# A minibinder against a Capnocytophaga SMI1/KNR4 family protein

The starting design is a 69-residue minibinder that rests three strands and nearby loops against its target, an SMI1/KNR4 family protein from Capnocytophaga.

Target: MENILFLEALKALQWNISTDKLPDNFRVEDIANGRMQYTPKEFQEFINLFSVCANQEDTVWFLSAKDYQNTDESAFAWNEFEKQSLEYAENDNERNKVSEFWKAHLPFLISVKNGYEYLAIGIAKHNLGNIYRGYEPIYEETELIASSFSEFKQQYINNCTAF

Starting design: MEELALELFEDYIEENEPEDYRDYSIELISARKPRRHPLFAHFRVRSGGESFFYRLVLDDDLDYEVVEL

The two are predicted to dock like this:
């Protein structure tokens, strides 16, 4: 499914989508701690098509390019679950495992509807473009839900009545 | 809001956990108010060499809910 068609389908499902104040100088190597540069081009194009993309209740949202630029440690950030997992870790071995996981997974959707949940895109050679679902408290125990962002978008629209 | 969330969680644990948790400790892991939603506070309770994780959800009316994770 193409990105524009996906956003139109979300809008028909009553999602709140805004294009106000999109970043002018978007550089993938400069955002998400440089992790954005390893995502598929289709995904990189997607994150700058909106400044807000949230469900009607504002409990589920896609991360925008602006969200990935956010470095405010006090805010709920794109890497919030990585930070929480590092705080949950009890020793250096666990911390290293968490760090290695998040080098290979970039979150792009956050849900607070029923506790903390996310969707992430694979950014390592072995999992590139795969779509994963994770949730509290062990965020790194994920479920593979799609093999590409294009497949995910089609599945999400087909099943969106539940999310 | 962090101080209130911690006070509410401490009261919850005292009311709802057995007395044999006498040597437990509570750690606030995070407290965030995502967008326009209630405050979510995550706690670790350490007891007997084990860790237990909880979520406290505090709304703007100061009503709250605690869930063991």
């Amino acid at each position: 499914m193409e990105n524009i068609l996906f956003l139109e389908a979300l809008k028909a499902l009553q999602w709140n989508i805004s294009t106000d104040k999109l970043p002018d100088n978007f550089r993938v190597e400069d955002i998400a701690n440089g992790r954005m540069q390893y995502t598929p081009k289709e995904f990189q194009e997607f994150i700058n098509l909106f400044s807000v993309c949230a469900n009607q209740e504002d409990t589920v949202w896609f991360l925008s390019a602006k969200d990935y630029q956010n470095t405010d440690e006090s805010a709920f950030a794109w890497n919030e679950f990585e930070k929480q997992s590092l705080e949950y870790a009890e020793n250096d071995n666990e911390r290293n495992k968490v760090s290695e996981f998040w080098k290979a997974h970039l979150p792009f959707l956050i849900s607070v509807k029923n506790g903390y949940e996310y969707l992430a895109i694979g950014i390592a050679k072995h999992n590139l473009g795969n779509i994963y679902r994770g949730y509290e408290p062990i965020y790194e125990e994920t479920e593979l839900i799609a093999s590409s962002f294009s497949e995910f978008k089609q599945q999400y629209i087909n099943n969106c009545t539940a999310f | 809001m962090e101080e209130l969330a911690l006070e509410l969680f401490e009261d919850y644990i005292e009311e709802n956990e057995p007395e044999d948790y006498r040597d437990y400790s509570i750690e606030l892991i995070s407290a965030r108010k995502p967008r326009r939603h209630p405050l979510f506070a995550h706690f670790r309770v350490r007891s007997g060499g084990e860790s237990f994780f909880y979520r406290l959800v505090l709304d703007d009316d100061l009503d709250y809910e605690v869930v063991e994770l």

The binder's arginines pair with target D58, E80, E90 and E136, while its nonpolar side chains meet target F76, Y88, V112 and Y116. All structures and outcomes here are computed predictions, not laboratory measurements. Each mutant is made from, and compared with, the best design so far, called the template.

## 1. F to T at position 53

Binder F53, in the third strand, lies against target Y88. The mutant is a poorer predicted binder, and the template stays. No reliable pose emerges, but threonine is probably too short to replace the contact between rings.

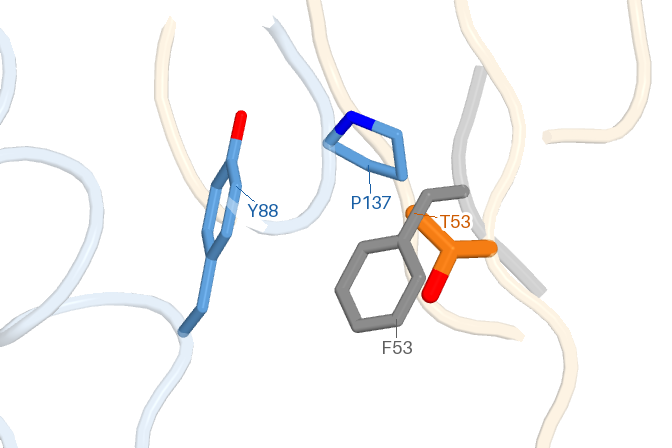
F to T at position 53, with the old side chain gray, the new one orange, and target Y88 and P137 blue. The close-ups each come from a single predicted structure, whose polar contacts are dashed; the text counts only contacts that most of the models share.

## 2. R to K at position 44, R to M at position 55

Binder R44 touches target Y88 and hydrogen-bonds to the backbone of E87 and Y88; binder R55 forms a salt bridge with target E136. Predicted affinity falls, and neither replacement is kept. The pose is uncertain. Methionine cannot form a salt bridge, though either change could be responsible.

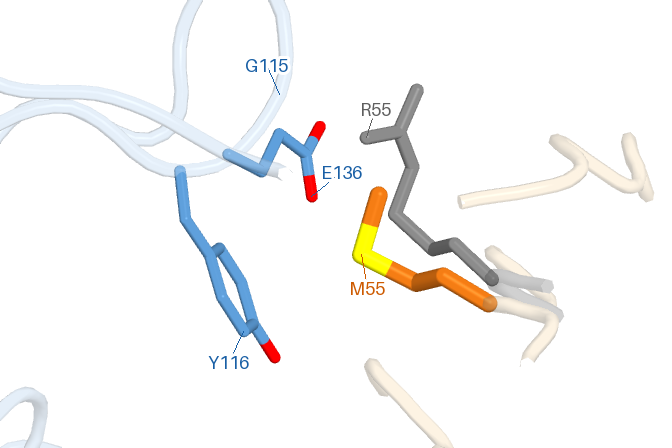
R to M at position 55, near target G115, Y116 and E136.

## 3. R to F at position 35, L to Y at position 69

Binder R35, in a loop, pairs with target D58 and leans on W61. The binder's terminal L69 touches target E136 and P137. This mutant underperforms in silico and is dropped. Without a dependable pose, lost charge and added bulk both remain possible causes.

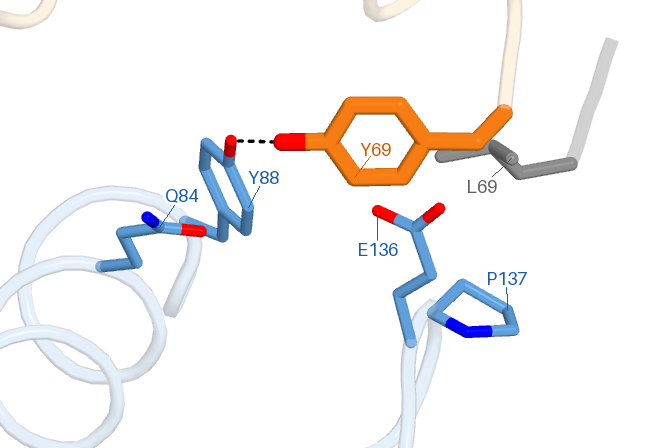
L to Y at position 69, near target Q84, Y88, E136 and P137.

## 4. L to F at position 69

Here binder L69, beside target E136 and P137, changes alone. Predicted affinity is lower, so leucine stays. The new contacts are unclear, but a rigid aromatic ring may fit this spot less well than a compact, branched side chain.

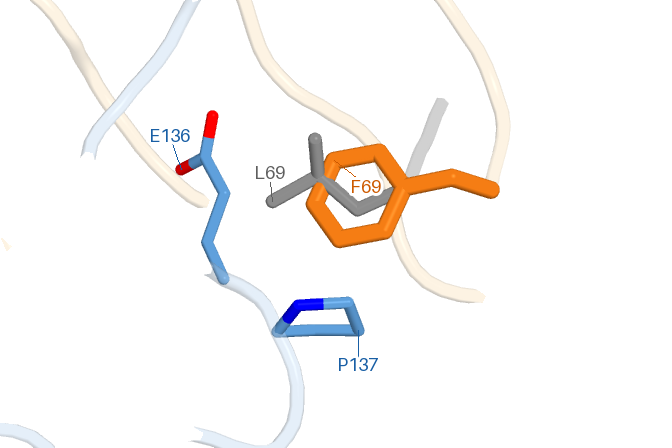
L to F at position 69, beside target E136 and P137.

## 5. R to K at position 46

Binder R46, in the second strand, forms a salt bridge with target E90. Predicted affinity rises, and this becomes the template. K46 only grazes E90, which now pairs with binder R44. Binder H42 also gains contact with target Y88, and binder R55 with target G115. The benefit may come from these neighbors settling differently.

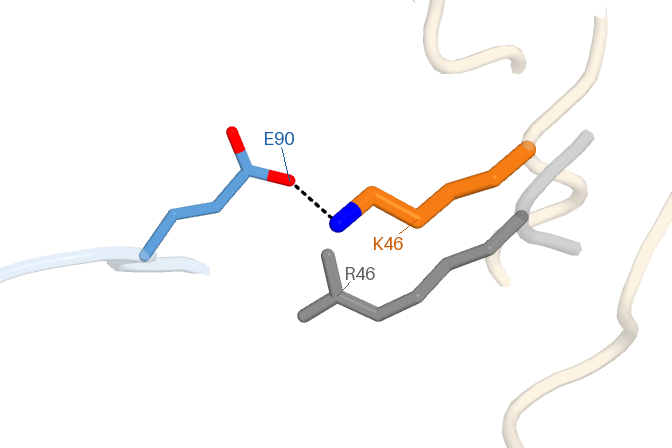
R to K at position 46, with target E90.

## 6. R to K at position 44

Binder R44 now touches target Y88, hydrogen-bonds to its backbone and pairs with target E90. The mutant is far less likely to bind, by the model, and is discarded. Its placement is unresolved. This template may depend on arginine's broad, charged tip to reach several partners at once.

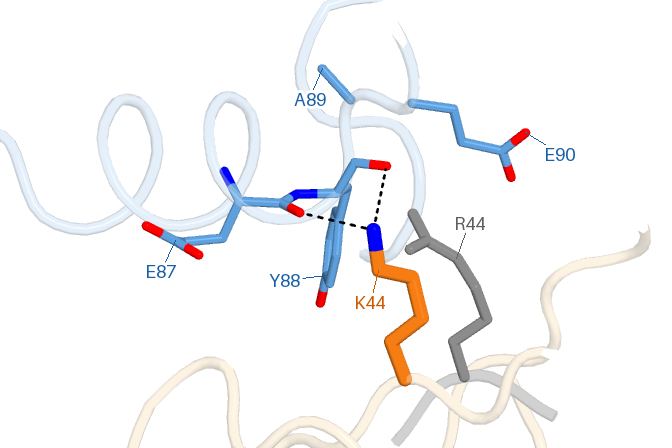
R to K at position 44, near target E87, Y88, A89 and E90.

## 7. R to W at position 36

The binder's loop residue R36 forms a salt bridge with target D58. Predicted affinity falls sharply, and the template stands. No trustworthy complex results, but a bulky, neutral ring plausibly suits this acidic neighborhood poorly.

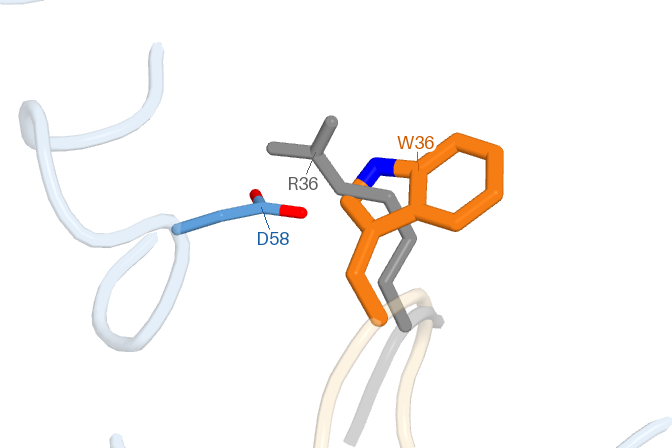
R to W at position 36, with target D58.

## 8. F to W at position 53

Binder F53 touches both target Y88 and P137 in this template. The mutant is a much poorer predicted binder and is set aside. The model cannot place it with confidence; tryptophan's double ring may be too large for the space.

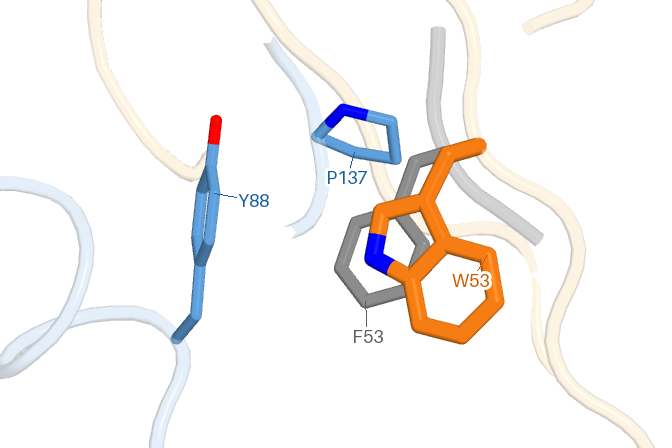
F to W at position 53, beside target Y88 and P137.

## 9. F to Y at position 53

This replacement adds a hydroxyl to the binder ring that meets target Y88 and P137. The mutant underperforms in silico, so phenylalanine remains. Y53 keeps P137 but loses Y88. Binder R44 also loses its bridge to target E90, and binder F40 its contact with target V112, although binder R32 gains a bridge to target E87. The site seems to prefer phenylalanine's size and nonpolar edge.

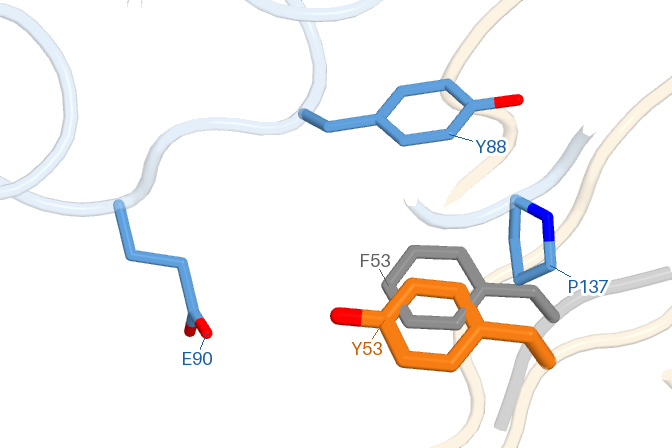
F to Y at position 53, near target Y88, E90 and P137.

## 10. R to K at position 32

Binder R32, in the first strand, rests on target F76 and pairs with E80, close to the target's positive K83. The mutant is a better predicted binder and becomes the template.

K32 keeps these relationships, adds contact with target S74 and A75, and hydrogen-bonds to the A75 backbone. Binder S30 gains a hydrogen bond to target E80. The slimmer lysine probably fits this target loop better, outweighing the contacts that binder F40, H42 and R44 give up: packing with target G115, packing with Y88 and the E90 salt bridge, respectively.

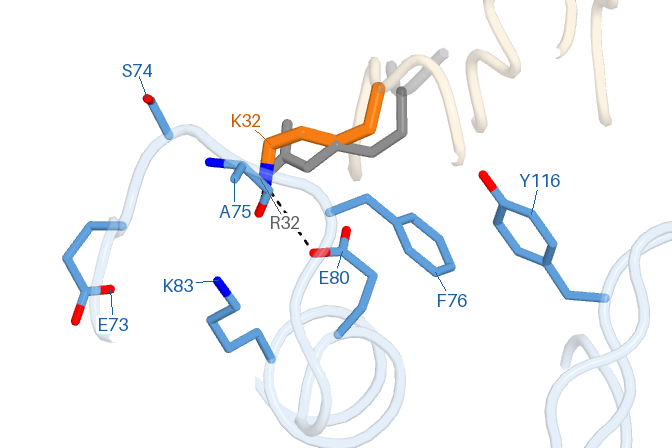
R to K at position 32, near target S74, A75, F76, E80 and K83.

## 11. H to K at position 37

The binder's loop residue H37 hydrogen-bonds to the backbone of target D58 and touches T59 and V112. Predicted affinity is far lower, and the template is unchanged. The pose is unreliable, but lysine may be too long to reproduce that backbone bond.

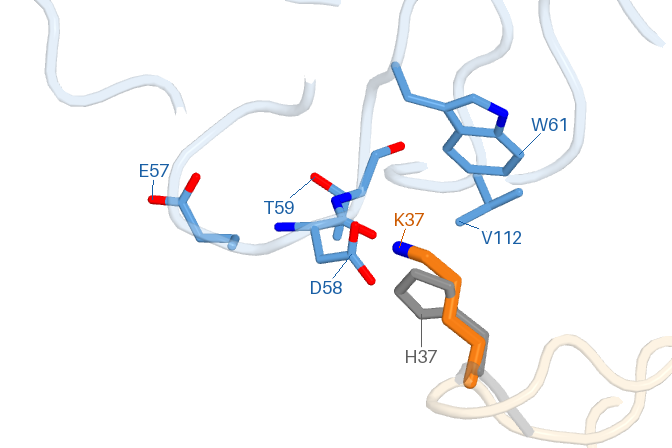
H to K at position 37, overlaid on the template's pose near target D58, T59 and V112.

## 12. R to E at position 35

Binder R35 pairs with target D58 and lies against target W61. The mutant underperforms heavily in silico and is dropped. No convincing arrangement is found. Reversing the charge likely turns attraction to D58 into repulsion.

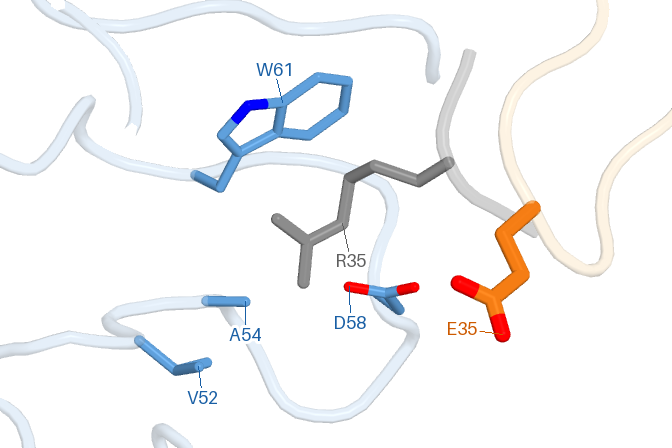
R to E at position 35, overlaid on the template's pose near target V52, A54, D58 and W61.

## 13. F to V at position 40

Binder F40, in the second strand, covers target V112 and Y116. By the model, the mutant is much less likely to bind, so F40 stays. V40 reaches only Y116. Binder K32 loses target S74 and A75, and touches E80 without its salt bridge. Valine appears too small to span this patch, and the disturbance seems to spread.

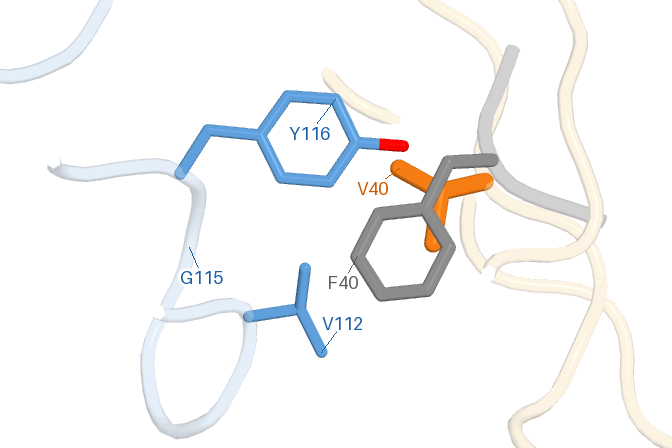
F to V at position 40, beside target V112, G115 and Y116.

## 14. H to N at position 37

Binder H37 still bonds to the target's D58 backbone and contacts T59 and V112. The mutant outperforms the template in silico and takes its place. N37 retains the hydrogen bond and V112 but lets go of T59. Asparagine donates a hydrogen bond at about histidine's reach, which may explain why it fits where lysine does not. The contacts do not explain the gain itself.

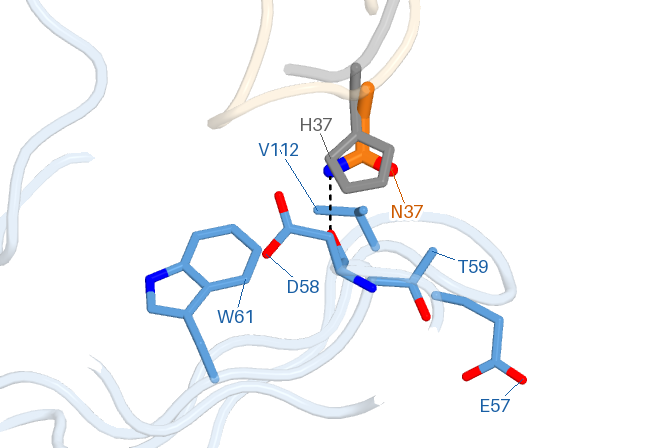
H to N at position 37, near target D58, T59 and V112.

## 15. E to K at position 27, R to K at position 44

Binder E27, in the first strand, sits near the similarly charged target E87. Binder R44 touches target Y88 and E90 and bonds to the Y88 backbone. Predicted affinity is higher, and both replacements enter the template.

K27 lies against target E87, forming a salt bridge and a backbone hydrogen bond. K44 keeps the Y88 contacts and pairs with E90. Target Q84 gains contact with binder I29 but loses its hydrogen bond to binder S30. Turning repulsion into attraction is a plausible reason, since lysine at 44 fares badly in mutant 6. However, the template has changed since then, and neither replacement is isolated here.

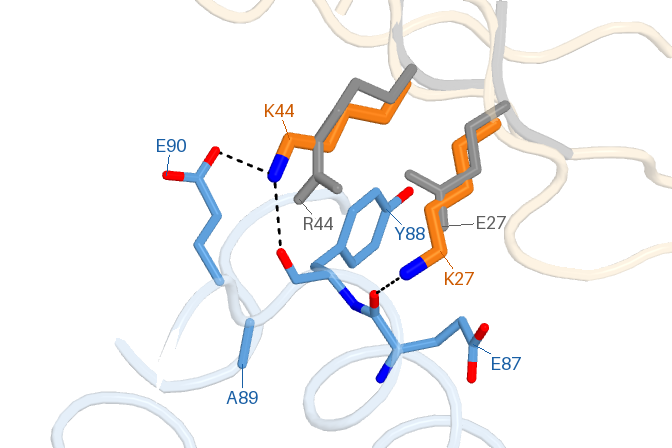
E to K at position 27 and R to K at position 44, near target E87, Y88 and E90.

## 16. K to R at position 33

The binder's loop residue K33 only brushes target F76. Predicted affinity is about the same, and the template keeps lysine. R33 makes equally little contact, so the choice probably matters little.

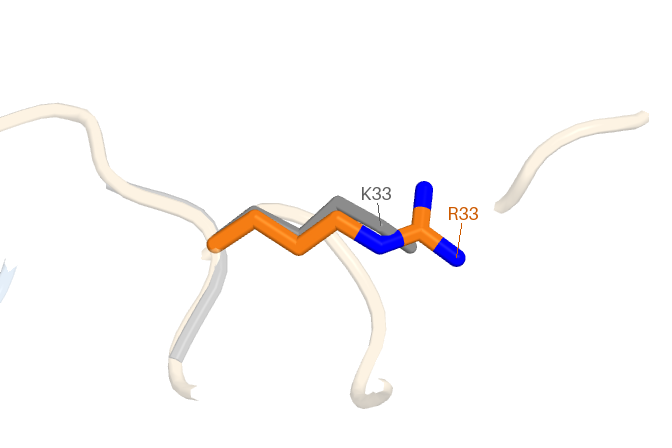
K to R at position 33, with no target residue close enough to draw.

## 17. S to T at position 25

Binder S25, in the first strand, has no lasting contact with the target. The mutant performs similarly in silico, and serine stays. T25 also finds no consistent partner, presumably because it lies outside the interface.

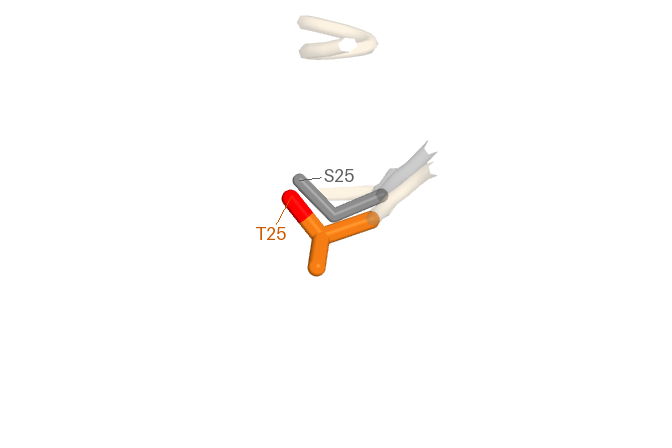
S to T at position 25, with no target residue within drawing range.

## The final design and what the target wants

The best design is mutant 15, a far better predicted binder than the start. It carries five new residues: K27, K32, N37, K44 and K46.

Final design: MEELALELFEDYIEENEPEDYRDYSIKLISAKKPRRNPLFAHFKVKSGGESFFYRLVLDDDLDYEVVEL

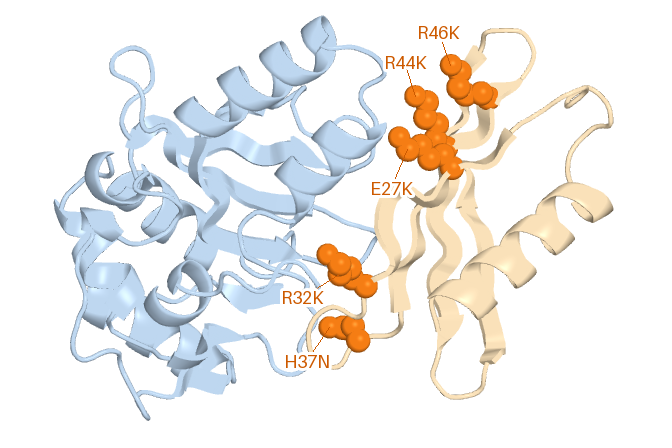
The whole final complex, with the target pale blue, the binder pale orange and the side chains that differ from the start as orange spheres.

The predictions favor positive binder residues opposite the target's acids: K27 at E87, K32 at E80, R35 at D58, K44 and K46 at E90, and R55 at E136. Shape matters too. Lysine is preferred to arginine at binder positions 32 and 46, whereas at 44 it succeeds only in the later template, alongside K27. Position 37 favors a short hydrogen-bond donor for the target's D58 backbone.

They also favor closely sized nonpolar side chains: binder F40 over target V112 and Y116, F53 against target Y88 and P137, and L69 beside target P137. The changes to avoid, by the model, are shrinking either phenylalanine, enlarging F53 or adding a hydroxyl to it, and placing an aromatic ring at 69, tryptophan at 36, lysine at 37 or a negative charge at 35.